The target is the glycine cleavage system H protein from Bacteroidota.

Target sequence: MNIPADLKYTQDHEWVRVEGDVAVVGVTDFAQGELGDVVFVEIETEGETLDKGETFGTVEAVKTVSDLFMPVGGEVAEFNEDLADDPELVNKDPYGKGWMIKVNIADAAELDDLMDADAYKAMIEA

Starting minibinder: LSEREKEWLKRSIKRAFEIIDRAPVGDLERVLEELVREAEGAPEKEESREVLIRVIRRRVAKRLNQ

Computed backbone of the complex, before any changes:
Amino acid sequence: MNIPADLKYTQDHEWVRVEGDVAVVGVTDFAQGELGDVVFVEIETEGETLDKGETFGTVEAVKTVSDLFMPVGGEVAEFNEDLADDPELVNKDPYGKGWMIKVNIADAAELDDLMDADAYKAMIEA
Amino acid sequence: LSEREKEWLKRSIKRAFEIIDRAPVGDLERVLEELVREAEGAPEKEESREVLIRVIRRRVAKRLNQ
Repeated sequence: MNIPADLKYTQDHEWVRVEGDVAVVGVTDFAQGELGDVVFVEIETEGETLDKGETFGTVEAVKTVSDLFMPVGGEVAEFNEDLADDPELVNKDPYGKGWMIKVNIADAAELDDLMDADAYKAMIEA
Repeated sequence: LSEREKEWLKRSIKRAFEIIDRAPVGDLERVLEELVREAEGAPEKEESREVLIRVIRRRVAKRLNQ
């Protein structure tokens, strides 16, 4: 199971890569396996400022529909437009080409609540 | 799902969303009925048709709650 050591994680299976003042966000390798084949990614919140825990979009998969939650508050500055034509990137490369949004972080202190890779691994293995 | 059915779903969802998003609110119930009937009649597997119908219903519901 792939859980990169340099990322932060949520209880809702989002990952966060912090790049300066920007958070890059997607779903984990565990989450994509639980969802199954992703057929549509709906993110219409680009340009909006959202609070931590607020929904920024949804993933439509064969098995289920899942909401996507802000791991940190801020402006949704960018949506990965490659997912419009290739939603399977979420399955094939969840930590790379399957990234979903970039957030201009409003309050970096909110990152302190996120799990590191060891904590996330413990949670999904419990 | 097979690659063929995933491709069918991607095209069908895009087409359905264009129709739903551009429809006047007063037409949404008729549009929903037509899209669901079309999906139910498609030659694809039941699982794929059910996914498409679920997605269509959710998009129409989103429009009606706005």

Every structure and binding outcome here is a computational prediction, and none comes from an experiment.

Q: If you try K14R in the binder, what do you anticipate for binding?

A: Essentially no predicted change. K14, in the binder's first helix, forms a salt bridge with target D85, and arginine keeps both the positive charge and the bridge. The starting design remains the parent sequence, the best so far and the basis for the next variant.

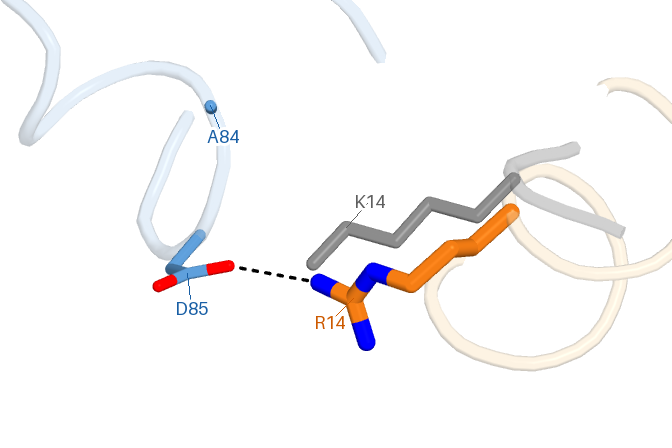
K14R beside target A84 and D85, with the old side chain gray, the new one orange and target residues blue. In every panel, a dashed line is a polar contact in that particular model; some don't hold up in repeat predictions, and the text doesn't count them.

Q: Is L9I+R54Q+V55T+R59S enhancing, neutral or detrimental for affinity?

A: Strongly detrimental, by prediction. In the parent sequence, L9 grazes target V39. On the binder's third helix, R54 pairs with target E60 and hydrogen-bonds to the backbone of A61, V55 rests against E60, and R59 bridges to E42 and E44. The variant cannot be placed reliably on the target. Removing positive charges that face acidic residues is a plausible cause, though no single replacement can be blamed.

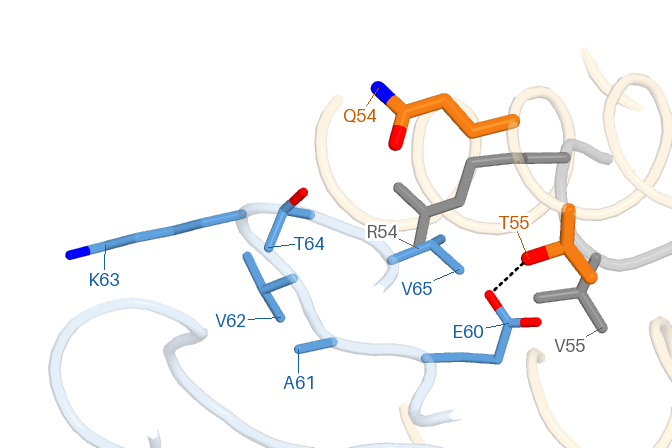
R54Q+V55T near target E60 through V65.

Q: Does R59E damage binding?

A: It does; predicted binding suffers, and the model finds no dependable arrangement for the complex. A carboxylate replaces the arginine that paired with target E42 and E44, so attraction probably turns into repulsion.

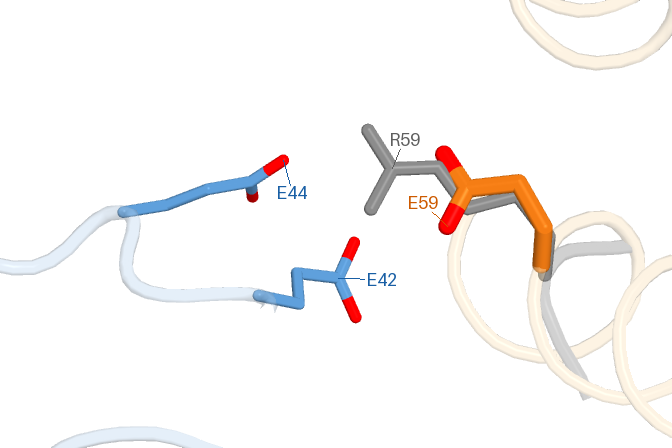
R59E with target E42 and E44.

Q: What would you expect from K10D+R59L?

A: A steep predicted decline. Binder K10 normally hydrogen-bonds to the backbone of target D85, lies against P87 and pairs with E88. Aspartate brings negative charge to that acidic patch, while leucine at 59 cannot form salt bridges. Either could contribute, and the modelled complex is too uncertain to show new contacts.

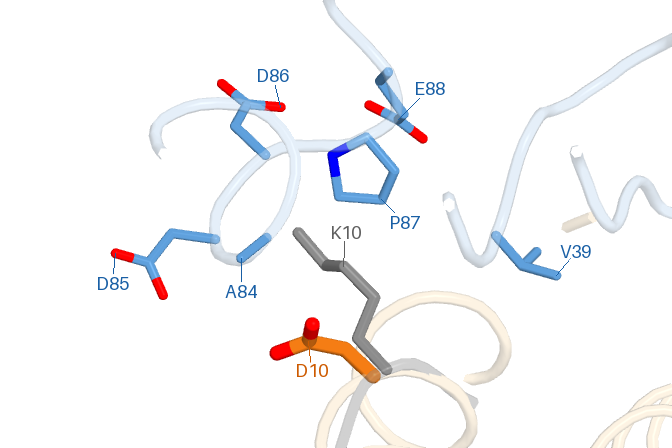
K10D with target V39 and A84 through E88.

Q: How would you classify the effect of K6R on affinity?

A: Enhancing, in the prediction. K6, on the first helix, pairs with target D37. Arginine keeps that bridge, adds one to E88 and hydrogen-bonds to the backbone of V38. Its longer reach and broad guanidinium group seem suited to engaging these sites together. Binder L1 also settles against target D37, although binder K14 loses its bridge to D85. This variant becomes the parent sequence.

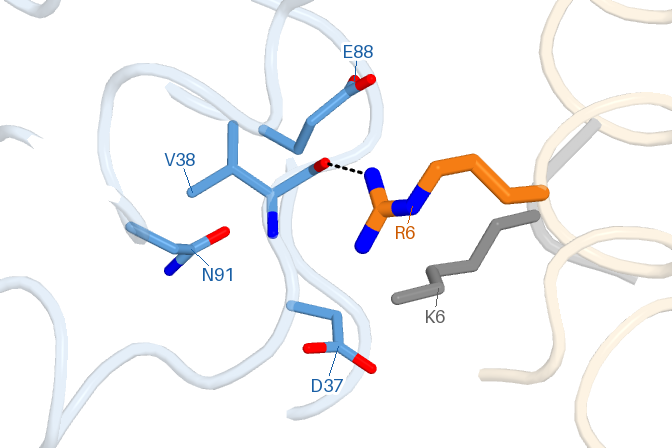
K6R among target D37, V38, E88 and N91.

Q: Is binding harmed by E47D+R58K?

A: It isn't; predicted binding is stable. Both replacements lie in the third helix and preserve charge. The shorter D47 only brushes target V62, where E47 sat against it. K58 gives up arginine's contact with target V65, but keeps the salt bridge to E60 and adds a hydrogen bond to target T58. These trades appear to balance, and the parent sequence is unchanged.

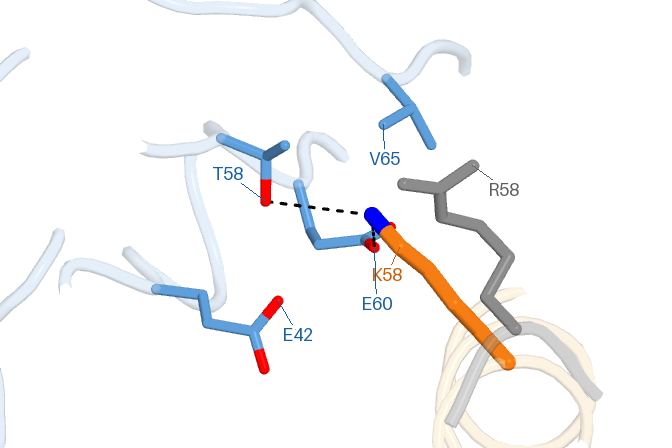
R58K with target E42, T58, E60 and V65.

Q: Suppose you try L1D+R6T+K10A+E47D. What happens to binding?

A: It is predicted to fall sharply, with no trustworthy docking. The short side chains at 6 and 10 cannot form the parent's salt bridges to target D37, D86 and E88, and D1 puts an acid where leucine lay against D37. Those changes are likelier culprits than E47D, which was tolerated alongside R58K.

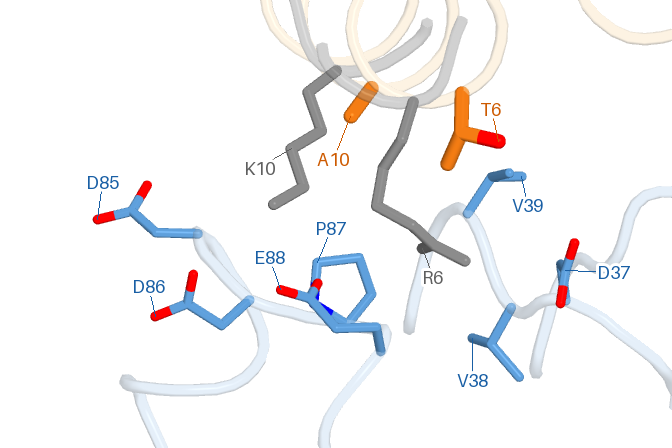
R6T+K10A near target D37 through V39 and D85 through E88.

Q: Would you call R54Y enhancing, neutral or detrimental?

A: Detrimental to predicted affinity. Binder R54 pairs with target E60, hydrogen-bonds to the backbone of A61 and V62, and lies against V65. Tyrosine keeps only a glancing contact with V65, and binder E47, V55 and R59 lose contacts too. A neutral ring apparently cannot replace a charged group that donates hydrogen bonds in several directions.

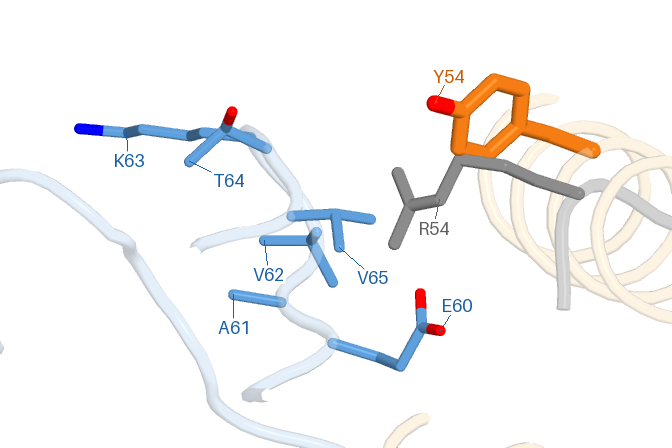
R54Y beside target E60 through V65.

Q: Does binding suffer with K10Y+R54I+R58L+R59Y?

A: It does, severely, according to the model, which cannot settle on a bound arrangement. Each replacement trades a positive side chain for an uncharged, largely hydrophobic one. The parent's residues here pair with target D86, E88, E60, E42 and E44, and greasy surface is probably a poor substitute opposite so many acids.

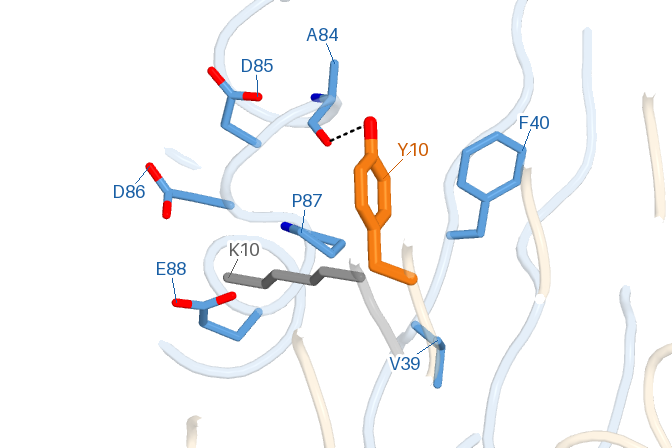
K10Y with target V39, F40 and A84 through E88.

Q: What outcome do you anticipate for L1Y?

A: A large predicted decline. At the binder's N-terminus, tyrosine retains leucine's backbone hydrogen bond to target D37 and its contact with V62, but no longer nestles against D37. Binder R6 shifts its packing from target E88 to D37, and binder R54 loses touch with V65. These modest changes do not explain so large a drop.

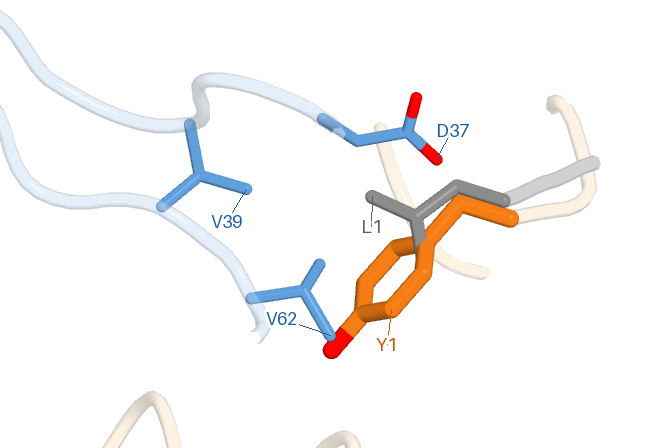
L1Y with target D37, V39 and V62.

Q: Where does K14R+G41R+S48V+V55M fall: enhancing, neutral or detrimental?

A: Enhancing, as computed. V55 touched target E60, and the longer, flexible methionine also reaches the ring of target F40. R14 restores the bridge to target D85, although K14R alone was neutral in the starting design. Binder positions 41, in the second helix, and 48, in the third, make no lasting target contact before or after. The added hydrophobic contact is an appealing explanation, but it is not tested alone. All four replacements enter the parent sequence.

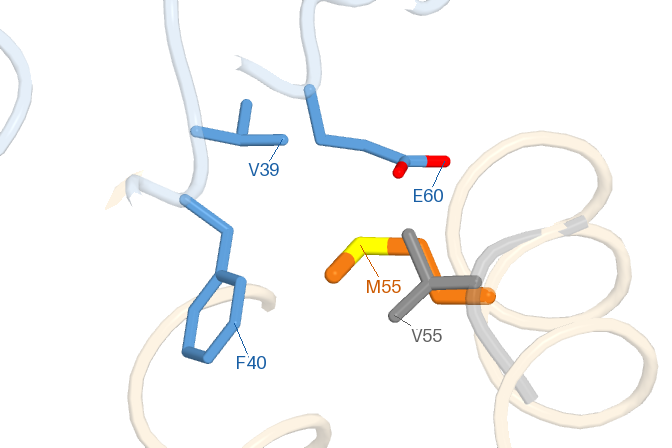
V55M with target V39, F40 and E60.

Q: Does R58L impair binding?

A: It does; predicted binding suffers badly. R58 forms a salt bridge with target E60 and lies along V65, whereas leucine only skims them. Binder R54 loses its own bridge to E60 as well. Since lysine was tolerated at 58, positive charge on a long side chain seems to be what matters.

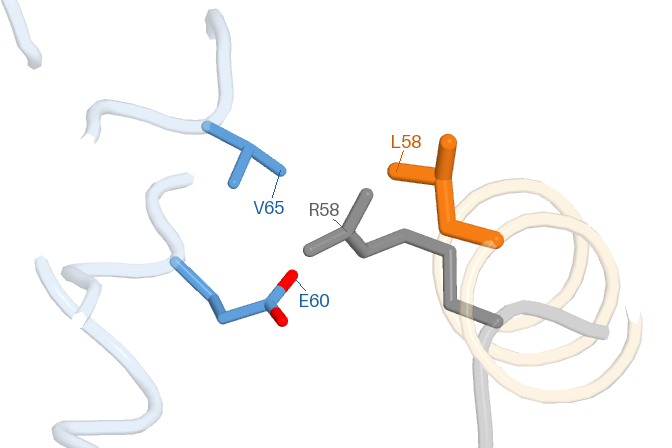
R58L with target E60 and V65.

Q: If you try K10S+I13W, what do you expect?

A: A predicted improvement. Serine gives up all of K10's contacts with target D85 through E88. One turn along the helix, tryptophan keeps isoleucine's contact with target F40 and adds a hydrogen bond to the backbone of V39, something an aliphatic side chain cannot offer. Binder L9 and M55 now also rest against V39, while binder R14 exchanges its D85 bridge for a hydrogen bond to the backbone of target A84.

A closer fit around V39 and F40 may outweigh the lost charge pairs, though the two replacements are not tested separately. K10 is dispensable in this setting, and both enter the parent sequence.

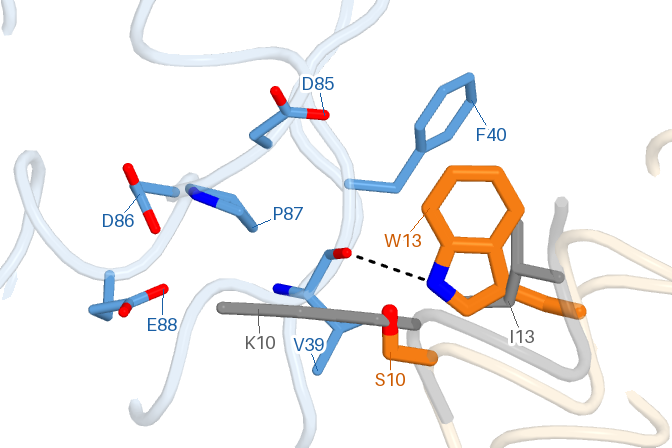
K10S+I13W near target V39, F40 and D85 through E88.

Q: How would you class R6Y+W13I for affinity?

A: Strongly detrimental, in the model. Y6 hydrogen-bonds to the backbone of target V38 and E88 and lies against V38, V39 and E88, but cannot keep arginine's salt bridge to E88. I13 still touches target F40 but loses the hydrogen bond to V39, and binder M55 slips away from V39 too. Binder R14 and R59 regain bridges to target D85 and E44, which evidently do not compensate. Either replacement, or both, could drive the loss.

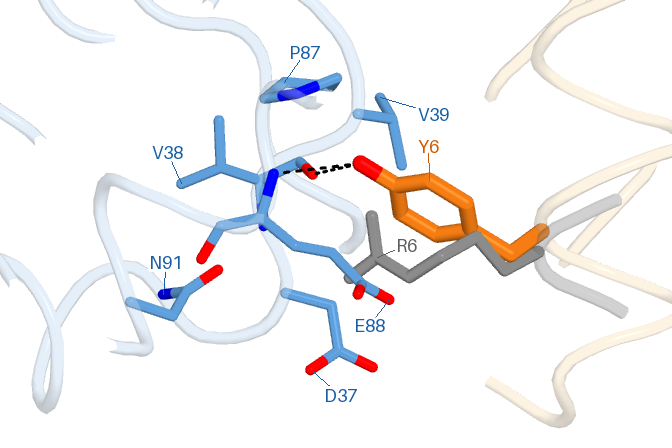
R6Y with target D37 through V39, P87, E88 and N91.

Q: Is W13L+F17W+R54F+M55Y damaging to binding?

A: It is; the predicted loss is large, and the binder's placement becomes unreliable. Binder W13, F17 and M55 all meet target F40, so reshaping them together may spoil that fit. Leucine also lacks tryptophan's hydrogen-bond donor, and F54 cannot make arginine's polar contacts with target E60, A61 and V62. The individual effects cannot be separated.

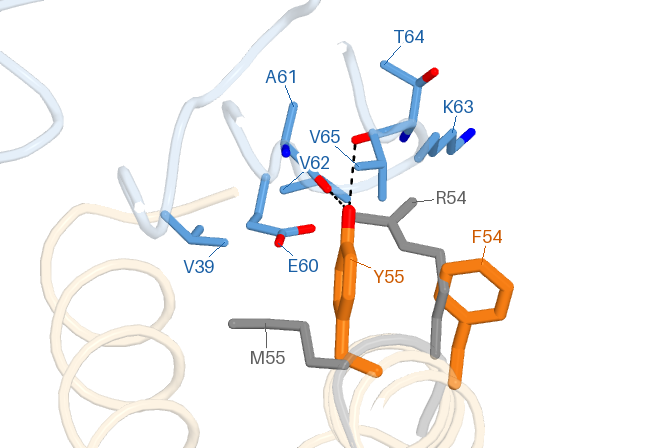
R54F+M55Y near target V39 and E60 through V65.

Q: What do you anticipate from R54V?

A: A predicted decline. The small, nonpolar valine makes no lasting target contact, giving up the bridge to E60, the backbone hydrogen bonds to A61 and V62, and the contact with V65. Binder M55 also loses touch with E60. Together with R54Y, this suggests that the site favors arginine's combination of reach, charge and hydrogen bonding.

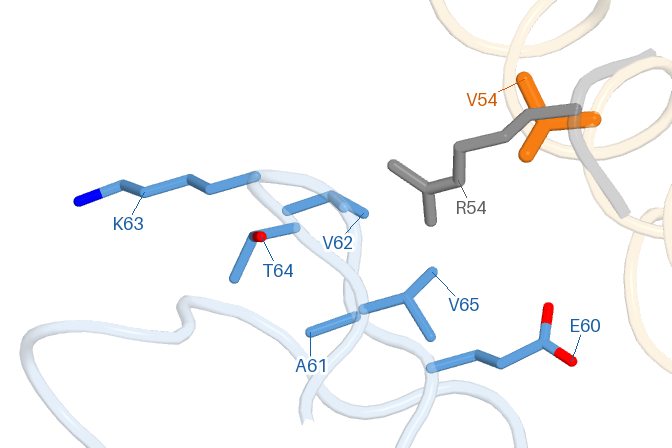
R54V beside target E60 through V65.

The best design overall carries K6R+K10S+I13W+K14R+G41R+S48V+V55M. It is predicted to bind far better than the starting design, with a confidently modelled interface.

Final sequence: LSEREREWLSRSWRRAFEIIDRAPVGDLERVLEELVREAERAPEKEEVREVLIRMIRRRVAKRLNQ

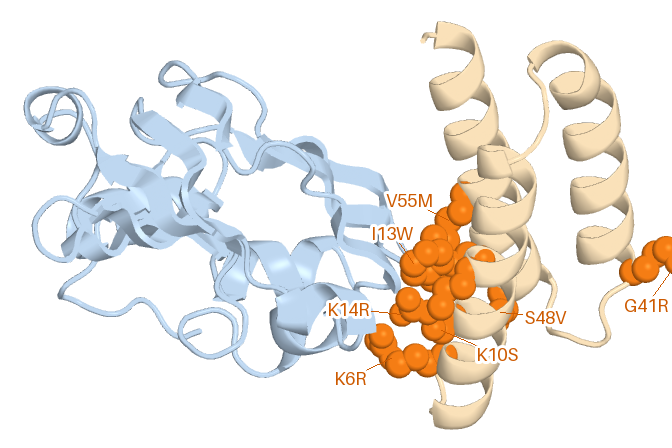
The whole final complex, with the target pale blue, the binder pale orange and side chains that differ from the start shown as orange spheres.

The predictions favor a binder that covers the target's hydrophobic V39 and F40 while meeting the surrounding acids with long, positive side chains. Binder L9, W13, F17 and M55 supply the cover, with tryptophan also hydrogen-bonding to the target backbone. Arginine is favored at binder positions 6 and 54, where it pairs with target E88 and E60, respectively, and binds nearby backbone. Position 58 takes arginine or, apparently, lysine opposite E60, while R59 and K62 serve the target's E42 and E44 patch. Leucine is preferred to tyrosine at position 1, and position 10 can be small when paired with W13.

The same predictions argue against an acid at binder position 59, hydrophobic replacements at 54 or 58, and stripping several positive charges at once.